Q: The target is a PsbP C-terminal domain-containing protein from Flavobacteriales: MLYAQDNWKTLEQDNYTISYPDTWISSDEKPQPSIRFLLLSEETSGAKDMFRENINLTTENLGDRTISLKEYSEFSIDQVKAQFPSAELISNMTIDLNENKATSIIWKGDFGNNNITLKFRQLFFIKKGTAYALTFSSSEAEFDHYSKIANSIFNSFKIN
The starting minibinder is: MTREEAEEVVRSFEAAVERLREEARRRGEPPAYPYVVGYRDDDGPPVFAMVLTPTVLEAYERRR

In silico complex, binder last:
């Protein structure tokens, strides 16, 4: 897989765009109202472990509230730990994403099921009163394999 | 893992989510769990996603 040789598709939505390789697909499933898109990796991605790596976006309209990125991130982290006490927070740092500051988080754990260890990378950022959460979801076994392409997809994300 | 084990993982997450939704509804509370999506395909792997919103705002509101 070479990003310079791949054809990429762009998903355009009301206030944002994201691009991804044409071997990935955008799923029609929206299991929660807050999910704006779900991008699935190529069909062969799960041949080893029956997990299909994916990227989703969720949003939350903050309205009149003055919630800092730090506060938003802390509430999210606290919710995950409260619901999944065995989840491990592997990384928590601030990065820049296309001129926006973001919290970058990595989670690892079984999330209530001992048959598989999952690993997630999340980016949180706030712009124009809206909180955005991009989540890359992977089995632990394939996380490093997909990290470069997942980060390239994240870097293509633009808010208008 | 086997396909049958993967499908059991998906069913397990779906059942846990439904149980938590019922408990939250009974208490008049919003769902607080990350949502994990299982993708069932005859030939494909399950798909898992973590969704943490919209419950962040509701947690924030309860603390003020």
């Amino acid at each position: 897989m070479l990003y310079a040789q791949d054809n990429w598709k762009t998903l355009e939505q009301d206030n944002y765009t994201i691009s991804y390789p044409d071997t990935w697909i955008s799923s029609d499933e929206k299991p929660q109202p807050s999910i704006r898109f779900l991008l699935l990796s190529e069909e062969t991605s799960g041949a080893k472990d029956m997990f299909r790596e994916n990227i989703n976006l969720t949003t939350e309209n903050l309205g009149d509230r003055t919630i800092s990125l730090k506060e938003y991130s802390e509430f999210s982290i606290d919710q995950v730990k409260a619901q999944f006490p065995s989840a491990e927070l592997i990384s928590n740092m601030t990065i820049d994403l296309n001129e926006n500051k973001a919290t970058s988080i990595i989670w690892k754990g079984d999330f209530g099921n001992n048959n598989i260890t999952l690993k997630f990378r999340q980016l949180f950022f706030i712009k124009k009163g809206t909180a955005y959460a991009l989540t890359f979801s992977s089995s632990e076994a394939e996380f490093d394999h997909y990290s470069k392409i997942a980060n390239s997809i994240f870097n293509s994300f633009k808010i208008n | 893992m086997t396909r049958e084990e993967a499908e059991e993982v998906v069913r397990s997450f779906e059942a846990a989510v439904e149980r938590l939704r019922e408990e939250a509804r009974r208490r008049g509370e919003p769902p607080a769990y990350p949502y994990v999506v299982g993708y069932r395909d005859d030939d494909g792997p399950p798909v898992f996603a973590m969704v943490l919103t919209p419950t962040v705002l509701e947690a924030y509101e309860r603390r003020r």
Where do they meet?

A: The binder covers a target sheet bearing F120, a helix bearing Y72 and F75, and loops around F51 and N113. Nothing here has been made or assayed; structures and outcomes are predictions. Substituted positions are always the binder's, and the residues they touch are the target's.

Q: What about A to Q at position 6, L to T at 20, P to F at 34 and P to S at 54?

A: A6 touches target M50, and P34 touches Q83 and F84; the others only graze the target. The variant scores level with the start, which remains the reference. The binder shifts and F34 reaches F111, but lost contacts elsewhere may offset that.

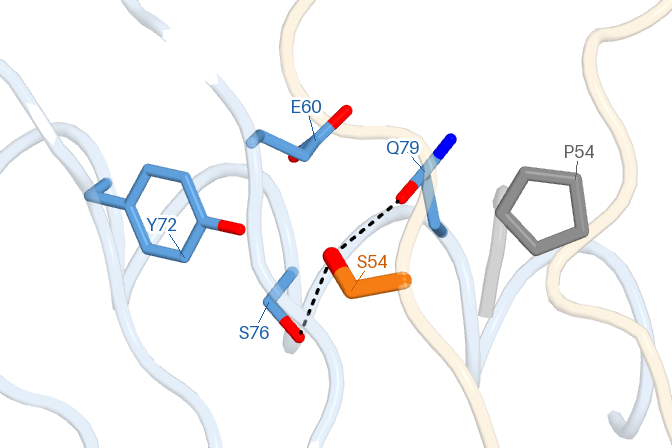
P to S at position 54 near target E60, Y72, S76 and Q79, with the old side chain gray, the new orange and the target blue. In every panel, a dashed line is a polar contact in that particular model; some don't hold up in repeat predictions, and the text doesn't count them.

Q: And L to V at position 57?

A: L57 lies against E60, L62 and R65. The model rates both designs alike. Valine keeps those partners and the backbone hydrogen bond to E60, so leucine's extra length seems dispensable.

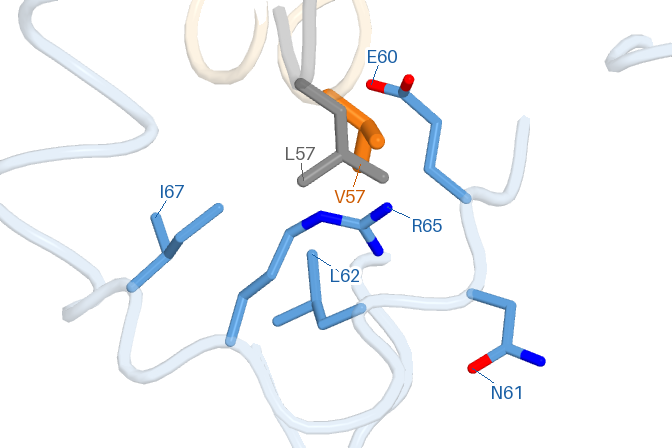
L to V at position 57, beside target E60, L62 and R65.

Q: Y to F at position 35, V to W at 37, M to T at 50 and T to N at 53?

A: Only binder M50 has substantial contacts, with F111 and F120. This variant scores below the reference. It cannot be placed reliably, so lost hydrophobic packing is only a guess.

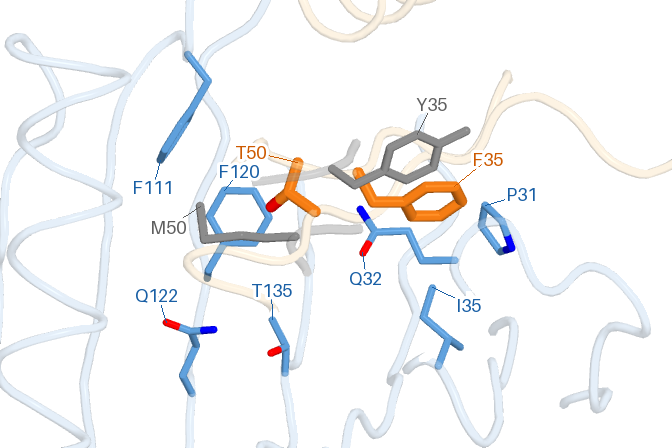
M to T at position 50 and Y to F at 35, overlaid on the earlier pose near target Q32, F111 and F120.

Q: Y to Q at position 33 and P to M at 45?

A: Y33 has no lasting partner, while P45 touches G46. Predicted binding is about unchanged. In a shifted pose, M45 meets target M50 and R52, perhaps balancing a lost hydrogen bond to N113.

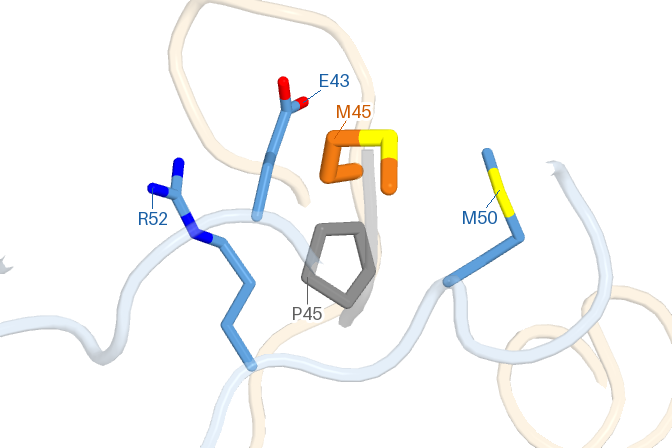
P to M at position 45, near target E43, M50 and R52.

Q: What does V to I at position 51 do?

A: V51 rests on I35. The variant scores above the reference and replaces it. Isoleucine reaches P31, L38 and N56, so its extra carbon probably fills this space better.

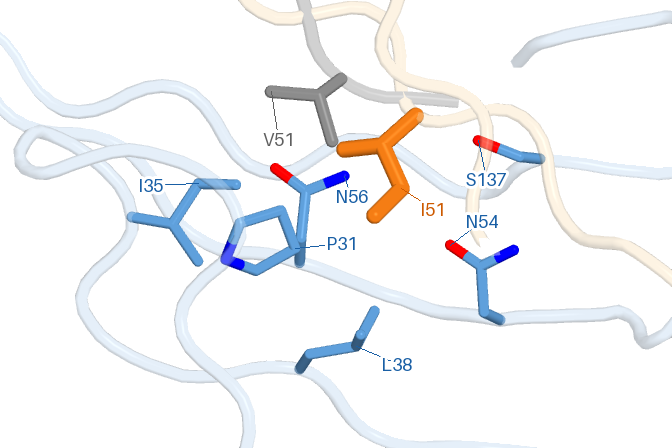
V to I at position 51, among target P31, I35, L38 and N56.

Q: F to Y at position 48?

A: F48 nestles against target M50, F51 and I116. By the model, binding becomes less likely. Tyrosine keeps the backbone hydrogen bonds but loses that packing, suggesting its hydroxyl suits this greasy patch poorly.

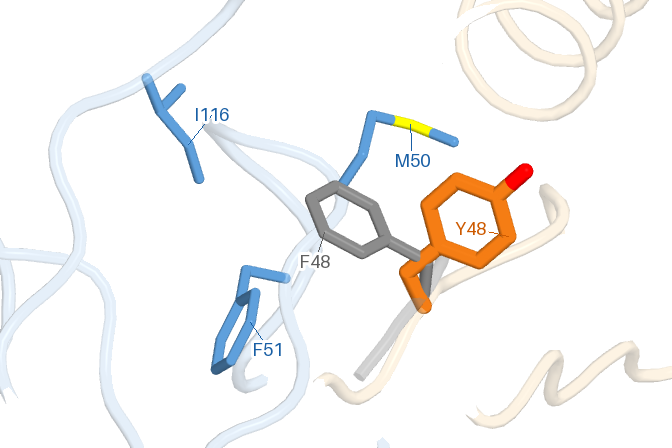
F to Y at position 48, beside target M50, F51 and I116.

Q: L to R at position 20, A to Q at 32, P to F at 45 and L to A at 57?

A: L20 touches F84, A32 grazes Q83, P45 is free, and L57 meets E60, L62 and R65. The combination scores above the reference, so all four carry forward. The binder shifts, setting F45 against E43 and R52, and A57 against I67 and Y72. A small residue may let the helix settle differently, though no substitution is isolated.

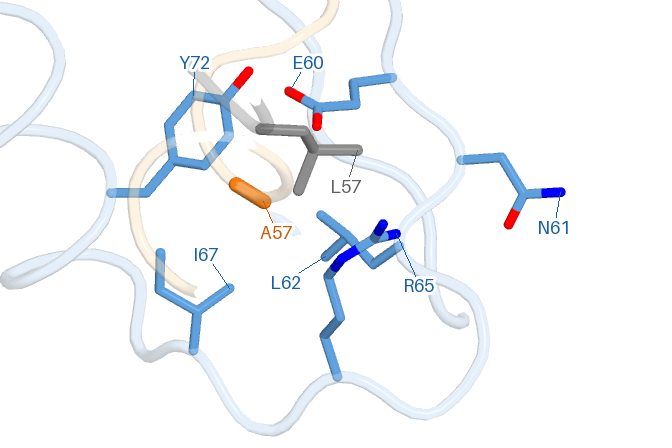
L to A at position 57, near target E60, I67 and Y72.

Q: A to K at position 6 with F to Y at 13?

A: A6 contacts target M50 and F51; F13 contacts F111, N113 and L118. The pair scores far below the reference. K6 retains only M50 and Y13 only N113, so added polarity may disrupt hydrophobic packing.

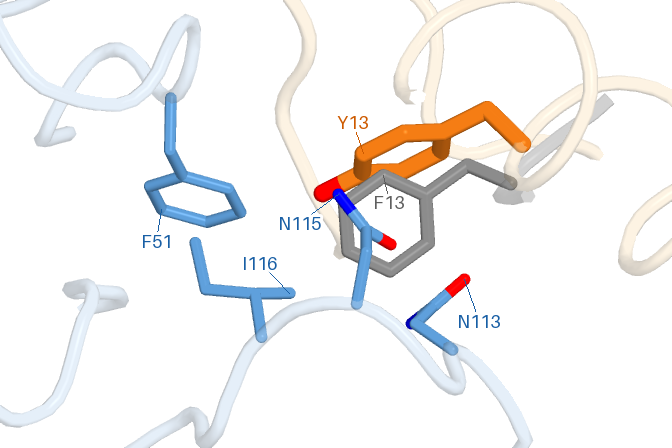
F to Y at position 13, near target F51, N113 and I116.

Q: D to N at position 42, V to Q at 47, M to I at 50 and E to D at 61?

A: D42 touches E29, V47 touches R52, and E61 pairs with R65. Binder M50 reaches W107, F111, F120, Q122 and T135. The model finds this variant less likely to bind. Despite new hydrogen bonds from N42 and Q47, the pose shifts and I50 keeps only F120 of those packing partners, perhaps lacking methionine's reach.

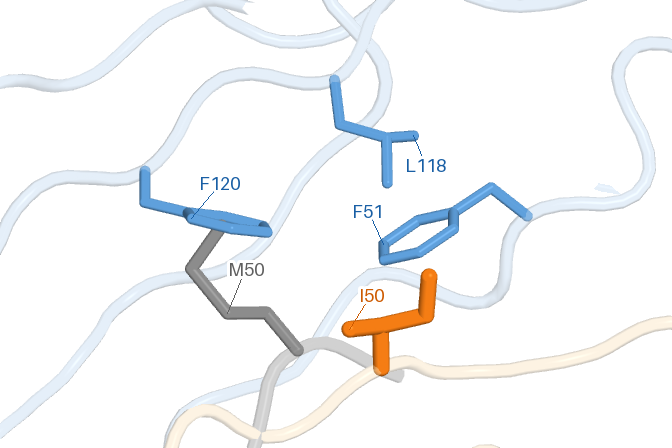
M to I at position 50, beside target F51, L118 and F120.

Q: E to T at position 5?

A: E5 only brushes N115. Threonine scores below the reference. It has no lasting partner, and the contacts leave the drop unexplained.

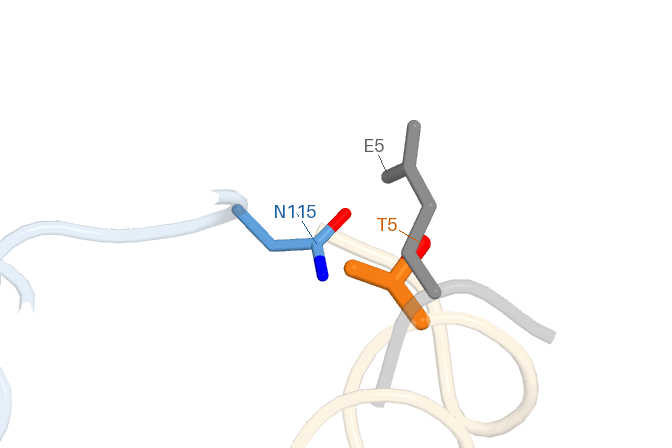
E to T at position 5, near target N115.

Q: E to R at position 8 and L to K at 52?

A: E8 grazes N115, and L52 touches F124. Predicted binding is far less likely. K52 lies against Y72, F124 and A133, where burying a charge could be costly, but either substitution might be responsible.

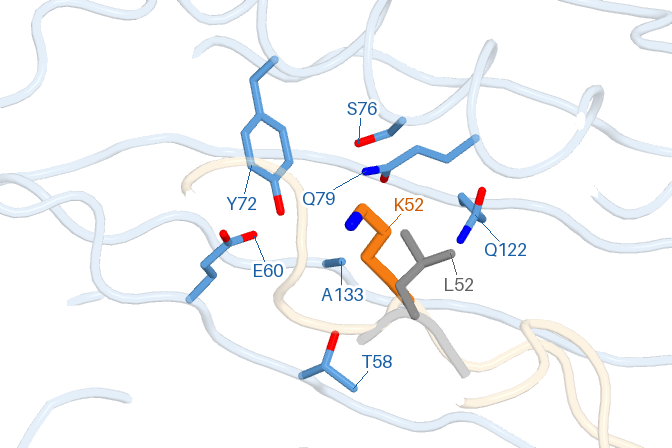
L to K at position 52, among target T58, Y72 and A133.

Q: And E to R at position 8 alone?

A: Again, E8 has just that glancing contact. This too scores far below the reference, so the previous drop need not come from lysine. R8 still skims N115, while binder F45 loses R52. Charge reversal may matter, but the local contacts do not show why.

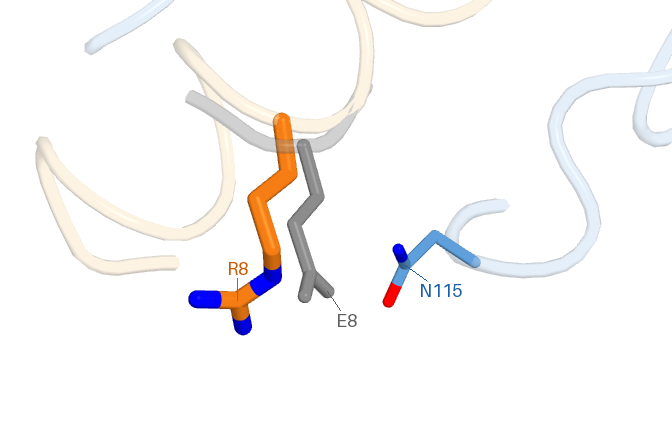
E to R at position 8, near target N115.

Q: F to I at position 13 and E to L at 61?

A: F13 touches F111, N113 and L118; E61 forms a salt bridge with R65. Scoring far above the reference, this variant takes its place. I13 keeps only N113, and L61 leans on R65 without the charge pair. Binder Y33 gains hydrogen bonds to S34 and Q83, so the benefit may be indirect; neither substitution can claim it alone.

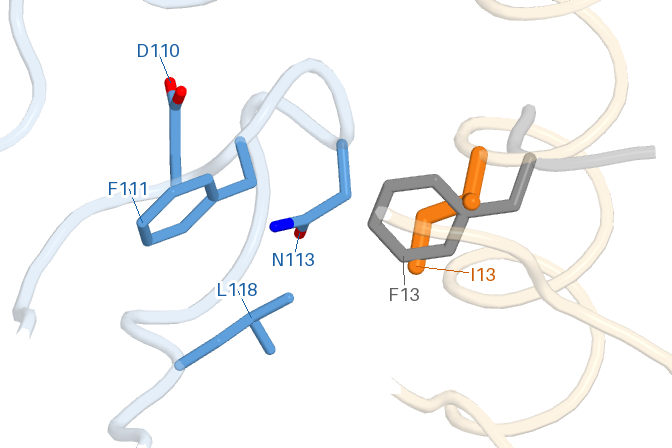
F to I at position 13, near target F111, N113 and L118.

Q: M to Y at position 1, D to F at 41, P to W at 46 and Y to D at 60?

A: M1 and P46 touch F51, D41 pairs with R52, and Y60 meets I67, E71 and F75. The result falls far below the reference. No dependable pose emerges, though losing a salt bridge and putting an acid near E71 are plausible costs.

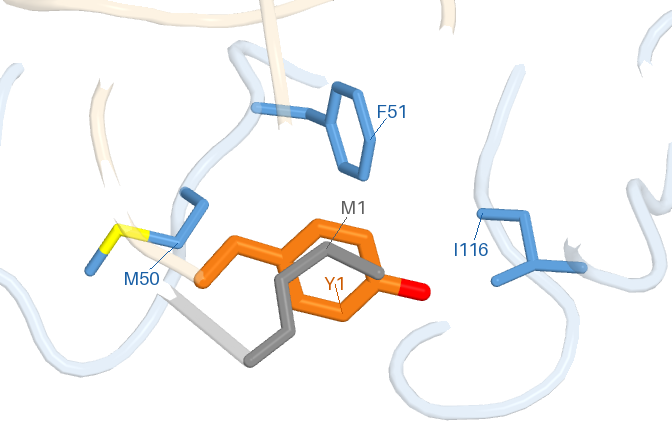
M to Y at position 1, overlaid on the earlier pose near target M50, F51 and I116.

Q: Q to N at position 32 and R to I at 63?

A: Binder Q32 brushes Q83, and R63 rests on F75. The model makes binding far less likely. N32 hydrogen-bonds to Q83 and I63 keeps F75, but binder Y33 loses its bond to S34, which may contribute.

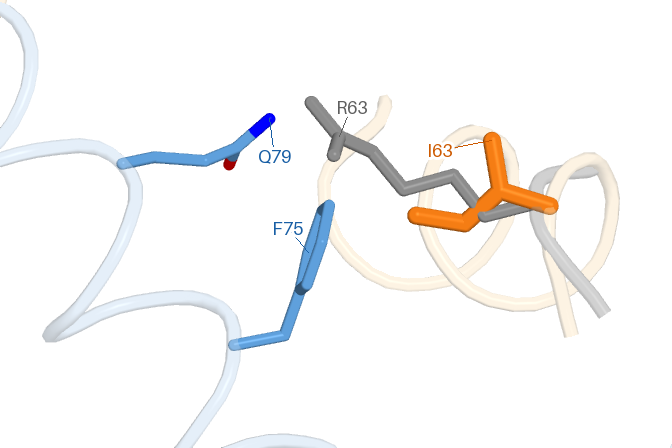
R to I at position 63, beside target F75 and Q79.

Q: D to N at position 41, E to K at 58, Y to M at 60 and R to N at 63?

A: D41 pairs with R52, E58's backbone bonds to E60, Y60 hydrogen-bonds to E71, and R63 touches F75. The variant scores far below the reference. Packing on F75 survives, but the R52 salt bridge and E71 hydrogen bond vanish, possibly explaining the drop.

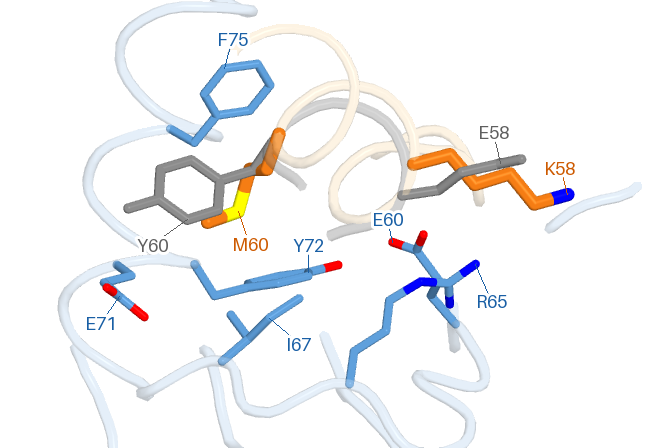
Y to M at position 60 and E to K at 58, near target E60, E71 and F75.

Q: Which design comes out best?

A: The one with I13, R20, Q32, F45, I51, A57 and L61, which scores far above the start and has a confidently predicted interface: MTREEAEEVVRSIEAAVERRREEARRRGEPPQYPYVVGYRDDDGFPVFAMILTPTVAEAYLRRR

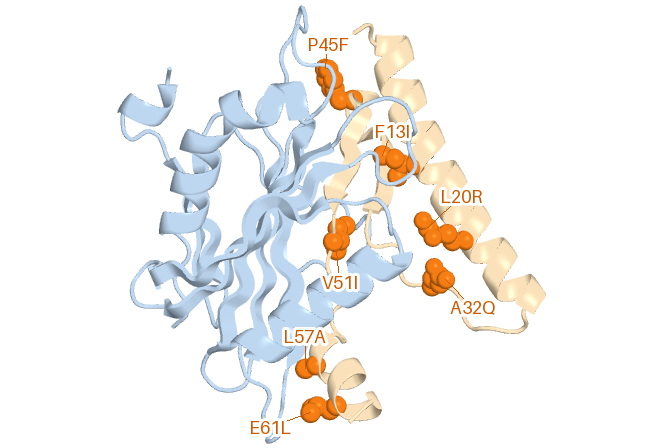
The final complex, with the target pale blue, the binder pale orange and substituted side chains as orange spheres.

Q: What does this target want from a binder?

A: The predictions favor a hydrophobic center on the binder: phenylalanine at 48, methionine at 50 and isoleucine at 51, with backbone hydrogen bonds along that stretch. Around it, they favor keeping D41 opposite target R52 and Y60 against target E71 and F75. Aromatic F45, small A57 and aliphatic I13 and L61 are supported only in combinations.

They disfavor a hydroxyl at 48, threonine for the glutamate at 5 and especially arginine for the one at 8, although those glutamates hardly contact the target. Added polarity at 6 and 13 also looks unfavorable, at least together.